Redesigning a nanobody against an SMI1/KNR4 family protein

The nanobody covered a surface of strands and loops on an SMI1/KNR4 family protein from Pasteurellaceae. Aliphatic side chains lay there among aspartates and lysines.

Target sequence: MESLRVYRDNGKIDISLINEFEKKMMVKLPSSYKYLISNHNFLRPENDVFDYVDLDGKINDRDICFLGYGEANPYNIYSKLELFPFYGDMKGIVPFGVSGNGDYICFDYRFLEVDEEPKVVLIYHDDYIQDADGTMNPVVNLVAKNFEEFIESLHD

Starting nanobody: QVQLQESGGGLVQPGGSLRLSCAASGSISNKNFVGWYRQAPGKQREPVAISYDEGVTDYAEPVKGRFTISRDNAQNKVYLQMNSLKPEDTAVYYCWLVDFSRRESSWGQGTQVTVSS

In silico complex, binder last:
Amino acid sequence: MESLRVYRDNGKIDISLINEFEKKMMVKLPSSYKYLISNHNFLRPENDVFDYVDLDGKINDRDICFLGYGEANPYNIYSKLELFPFYGDMKGIVPFGVSGNGDYICFDYRFLEVDEEPKVVLIYHDDYIQDADGTMNPVVNLVAKNFEEFIESLHD
Amino acid sequence: QVQLQESGGGLVQPGGSLRLSCAASGSISNKNFVGWYRQAPGKQREPVAISYDEGVTDYAEPVKGRFTISRDNAQNKVYLQMNSLKPEDTAVYYCWLVDFSRRESSWGQGTQVTVSS
Repeated sequence: MESLRVYRDNGKIDISLINEFEKKMMVKLPSSYKYLISNHNFLRPENDVFDYVDLDGKINDRDICFLGYGEANPYNIYSKLELFPFYGDMKGIVPFGVSGNGDYICFDYRFLEVDEEPKVVLIYHDDYIQDADGTMNPVVNLVAKNFEEFIESLHD
Repeated sequence: QVQLQESGGGLVQPGGSLRLSCAASGSISNKNFVGWYRQAPGKQREPVAISYDEGVTDYAEPVKGRFTISRDNAQNKVYLQMNSLKPEDTAVYYCWLVDFSRRESSWGQGTQVTVSS
């Protein structure tokens, strides 16, 4: 947990702003995430790279810029939700970061069991998979089993 | 690079069960993702079951409730218990491992599972 280095942030905020988002999305956000962002609004880590596994089982990487709360800002979490390509149709996927190329780093609540933390996934902003019945679905890539592991995996 | 060897595939009737095993040549830890992918004729390879560690798993929707992945880190083994098999489960099944420290993924050669009456 203490391996995270902050390049830039917009300081502390009242956790109530995050709790309001939590209620709007009808999910329980990880406590470690709420603590981190309440102390580092619009967090830009110095070690901002994470590895992920694509649908072909290959390792790739992306960077993360954390979405923030309360301010008018292109990285405001509500502003990014308006642009999220599956907003309203991707029940249970909640973005909390964006990569430099526009991909979304998200909490995945779709298949959450009782007492489980949400997994962290990467959603390609411009790619889809078509089911046998013709339904288009997002490309959901594997990142981490939970938020704590995601943070520990960040590197330069 | 870790070498992976699958076993346990074969021909089974619909409704039957099979247990796939995968032996790894190197250590498996809770820092490795391991799992099973499958490829049916004319289709792309797809994930079936992923084990993030000994306690955290993920399953493709068509196999939930029927398939169970498990791992034995001490013995460097990964398993897939497949129950209530259906003809659409017919595929080559591949054992898979990700080593994040080396930024490598490894694949077995595959084992055929055929579900036919």

The binder's CDR3 lay over target residues D51 to D61, while its CDR2 faced target K119 and L142 to K145. Numbering runs sequentially along each chain, without an antibody scheme. All structures and outcomes were computed, and none was confirmed by experiment. Each variant was built on, and compared with, the best design so far.

1. D58S replaced a CDR2 aspartate that rested against target K119. Predicted affinity improved, and the substitution was kept. Serine only grazed K119, so the contacts did not explain the gain. Negative charge may have been unwelcome here despite the nearby lysine.

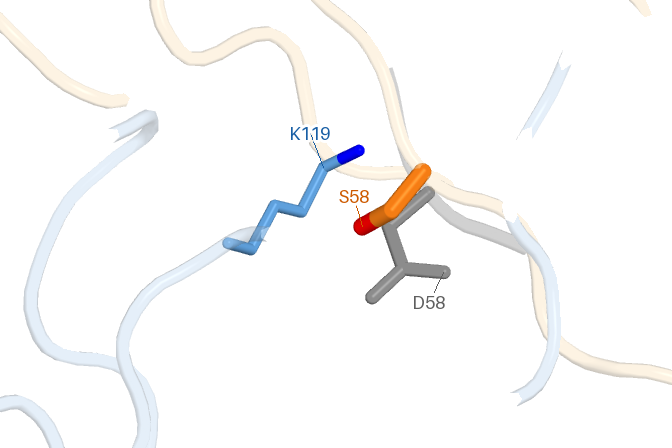
D58S beside target K119, with the old side chain gray, the new one orange and target residues blue. The close-ups each come from a single predicted structure, whose polar contacts are dashed; the text follows the consensus of the predictions, so the two can differ.

2. F100M changed a CDR3 phenylalanine that packed against target D51, V53 and I59. With methionine present, the modelled hold loosened. M100 reached only D51, although binder F33 gained target L142. The flexible chain probably covered the hydrophobic pair less well than the flat ring.

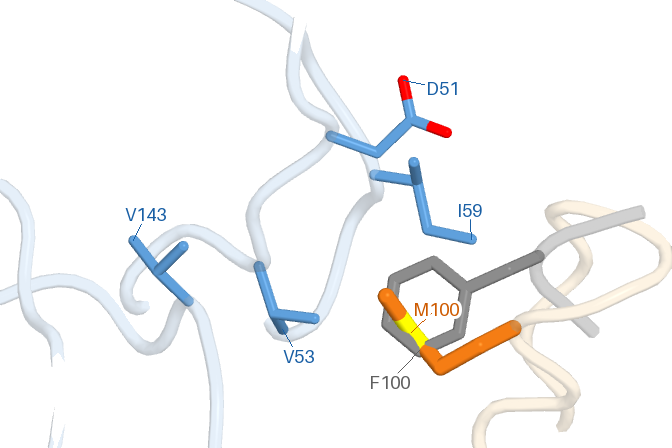
F100M with target D51, V53, I59 and V143.

3. N32D altered a CDR1 residue that had no lasting contact with the target. In this variant, predicted binding was weaker. Aspartate made no steady contact either, and binder Y52 gained target L142, leaving the decline unexplained.

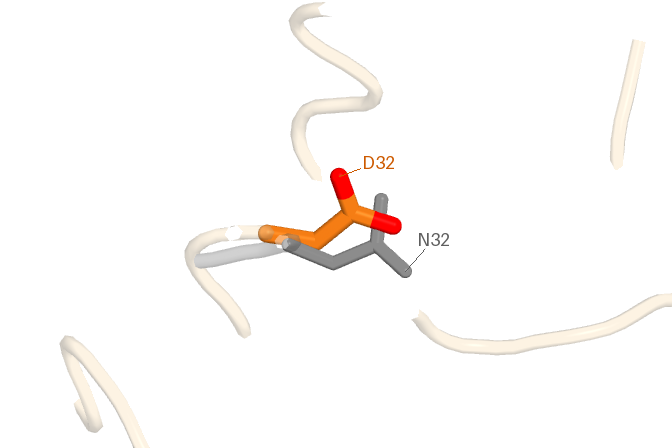
N32D, with no target residue close enough to draw.

4. S105V replaced a CDR3 serine that hydrogen-bonded to the backbone of target G57. Predicted affinity was about the same, and serine stayed. Valine packed against target I59, apparently making up for the lost bond in this setting.

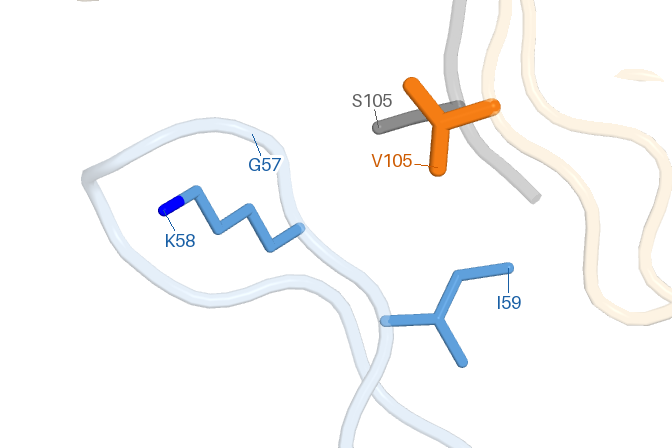
S105V with target G57, K58 and I59.

5. F33W enlarged a CDR1 ring that touched target V53, while T57M changed a CDR2 residue that made a backbone hydrogen bond with target K119. With both present, the modelled hold barely changed, and neither was kept. W33 spread across target V53, L142, V143 and A144, but M57 merely brushed target E116 and K119. Binder I50 also lost target L142, and binder Y52 lost target A144. Gains and losses may have cancelled.

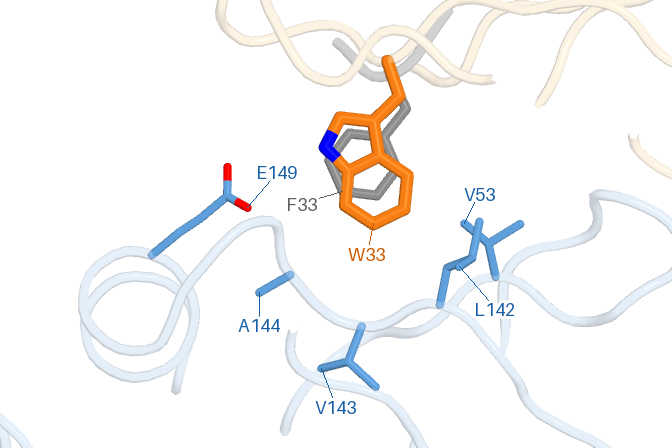
F33W with target V53, L142, V143, A144 and E149.

6. R103F and E104K changed neighbors in CDR3. The arginine had formed salt bridges with target D51 and D61 and packed against I59, which the glutamate only skimmed. This variant was predicted to bind far more weakly. F103 lay against target D51, I59 and N60, K104 remained peripheral, and binder T57 lost its bond to target K119. Losing the salt bridges was a plausible cause, though neither substitution was tested alone.

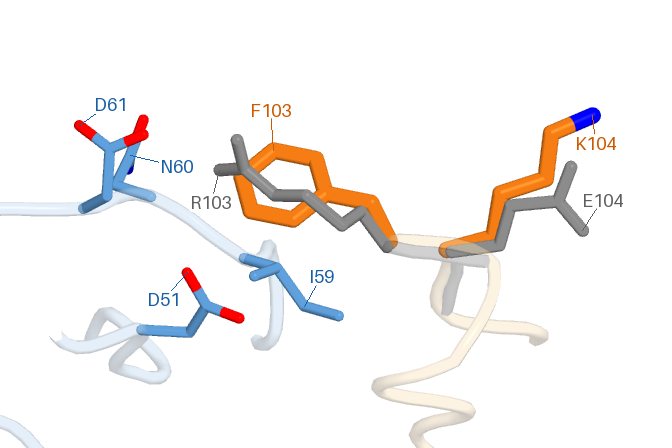
R103F and E104K with target D51, I59, N60 and D61.

7. T57Q and S105D changed the residues that hydrogen-bonded to target K119 and G57, respectively. Predicted affinity fell sharply. The nanobody could not be placed reliably, so its new contacts were unknown. An aspartate near this acidic stretch of the target may have been repelled, but the glutamine could also have contributed.

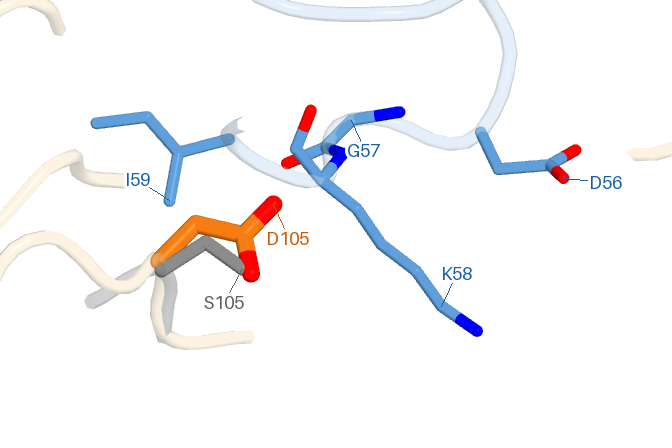
S105D laid onto the earlier design's pose, with target D56, G57, K58 and I59.

8. F100L substituted leucine for the ring over target D51, V53 and I59. With leucine present, the modelled hold loosened greatly. L100 kept only I59, while binder F33 lost target V53 and binder S105 lost its bond to target G57. Hydrophobicity alone seemed insufficient without the ring's shape.

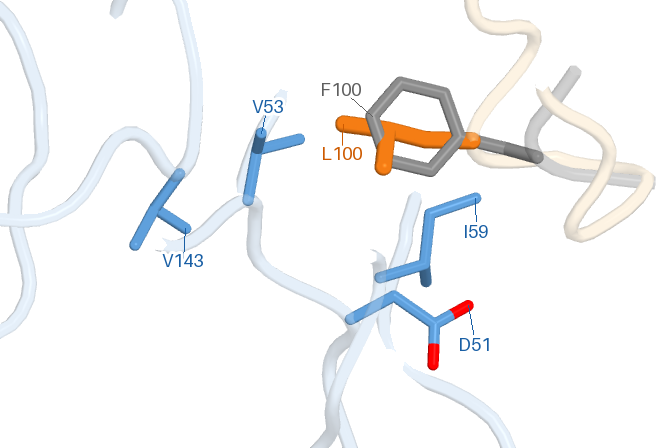
F100L with target D51, V53, I59 and V143.

9. S58N and V98I enlarged two lightly engaged residues: the serine beside target K119 and a CDR3 valine skimming target V53, G57 and I59. Predicted binding was about as strong as before, and the pair was set aside. N58 grazed target K119 and L142, and I98 packed against V53. Binder S105 lost its bond to G57, perhaps offsetting the added packing.

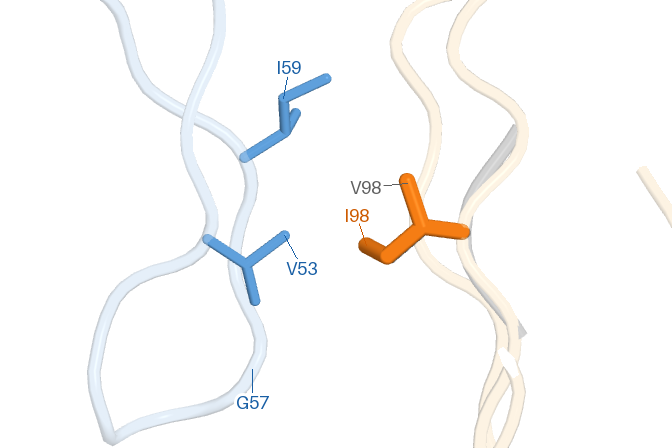
V98I with target V53, G57 and I59.

10. S58E put glutamate in place of the serine that brushed target K119. Predicted affinity dropped steeply, and no dependable binding arrangement emerged. Both acids had now fared worse than serine, suggesting that this site disfavored negative charge.

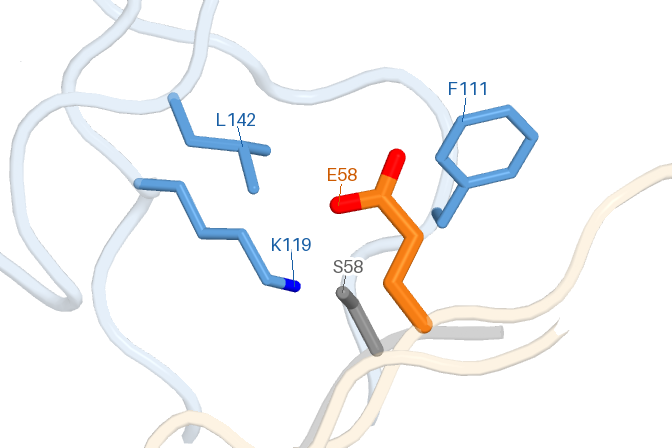
S58E with target F111, K119 and L142.

11. S58N was paired with S105L, replacing the serines that grazed target K119 and bonded to target G57. With both present, the modelled hold was much looser and the nanobody's placement uncertain. Since N58 had been tolerated alongside I98, leucine was the likelier culprit, perhaps fitting poorly where the smaller valine had fitted.

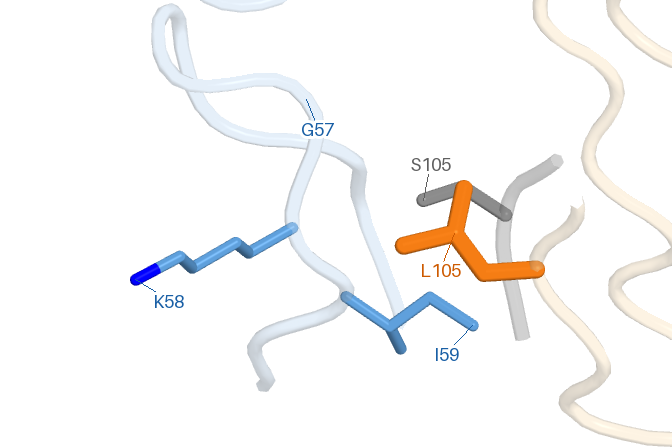
S105L with target G57, K58 and I59.

12. Y52T and D53I changed adjacent CDR2 residues. The tyrosine had packed against target K119, A144 and K145, and the aspartate had formed a salt bridge with K145. Predicted binding was far weaker, with no trustworthy model of the complex. Removing a broad ring and a complementary charge together probably undermined this side of the interface.

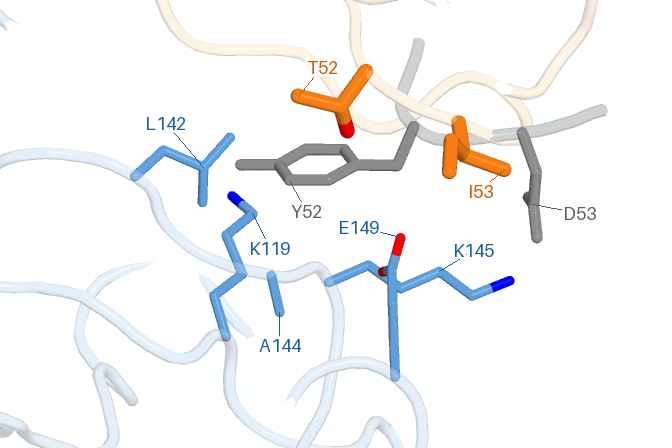
Y52T and D53I with target K119, L142, A144, K145 and E149.

13. F33W enlarged the ring on target V53, while V98A shortened the valine skimming target V53, G57 and I59. Predicted affinity rose, and both substitutions were carried forward. W33 again reached target V53, L142, V143 and A144, whereas A98 just touched I59. The smaller residue may have made room for the larger ring, but their contributions were not separated.

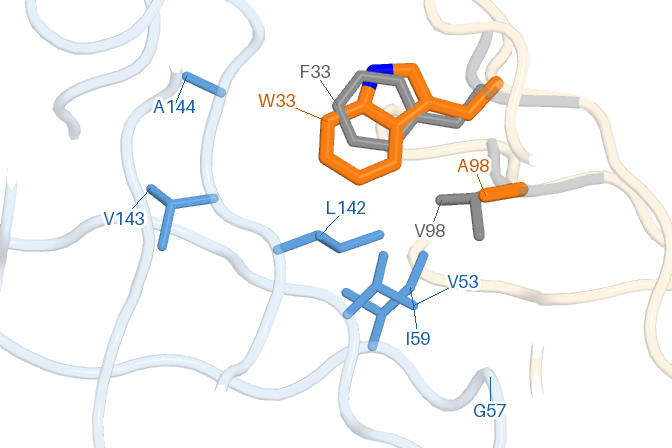
F33W and V98A with target V53, G57, I59, L142, V143 and A144.

14. S105V again replaced the serine bonded to target G57, now alongside binder W33 and A98. With valine present, the modelled hold tightened, and the substitution was kept. V105 packed against target I59, as in variant 4. That packing may have mattered more once binder residue 98 was smaller.

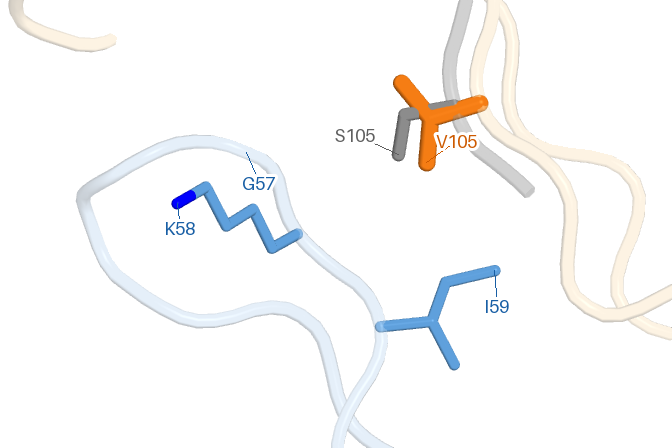
S105V with target G57, K58 and I59.

15. F100Y added a hydroxyl to the ring over target D51, V53 and I59. This variant was predicted to bind far more weakly. Tyrosine retained all three contacts and binder W107 gained target D56, so the contacts offered no explanation. The hydroxyl may have been partly buried without a suitable partner.

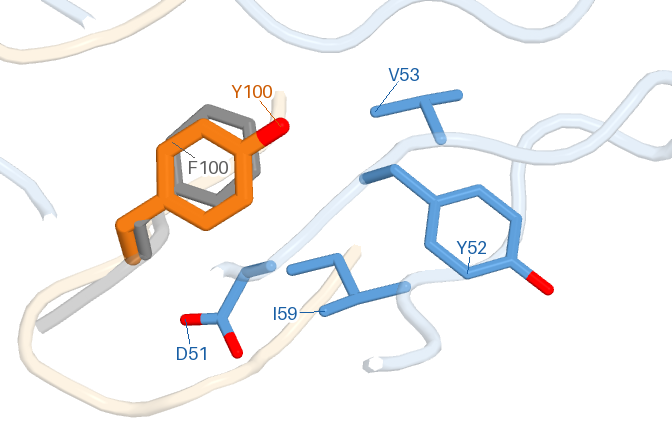
F100Y with target D51, Y52, V53 and I59.

Variant 14 was the best design overall. It carried F33W, D58S, V98A and S105V, had a confidently modelled interface, and was predicted to bind far better than the starting nanobody.

Final nanobody: QVQLQESGGGLVQPGGSLRLSCAASGSISNKNWVGWYRQAPGKQREPVAISYDEGVTSYAEPVKGRFTISRDNAQNKVYLQMNSLKPEDTAVYYCWLADFSRREVSWGQGTQVTVSS

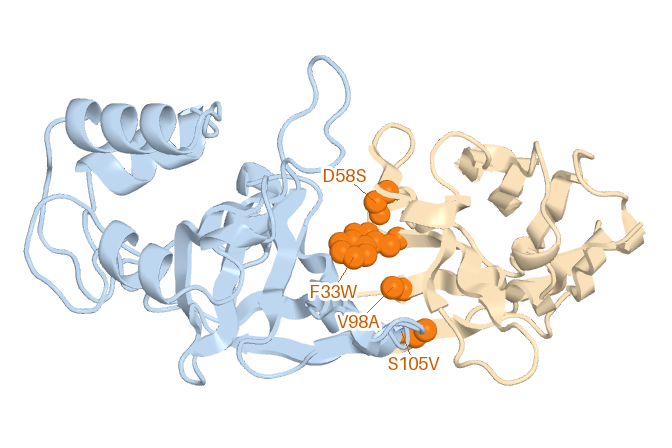
The final complex, with the target pale blue, the binder pale orange and side chains that differ from the start shown as orange spheres.

Against this target, the predictions favored nonpolar cover for its V53, I59 and L142 to A144. The binder supplied this with phenylalanine at 100, tryptophan at 33 paired with alanine at 98 and, in that setting, valine at 105. Binder W96, never varied, packed against target V53 and bonded to the backbone of G57. Around this core, the favored designs kept binder R103 against target D51 and D61, binder Y52 and D53 against target K145, and binder T57 and a small, neutral S58 beside target K119.

The predictions disfavored acids at binder positions 32 and 58, and methionine, leucine or tyrosine at 100. Aspartate or leucine at 105 and removal of the salt bridges at 53 or 103 also appeared costly, although each was tested only alongside another substitution.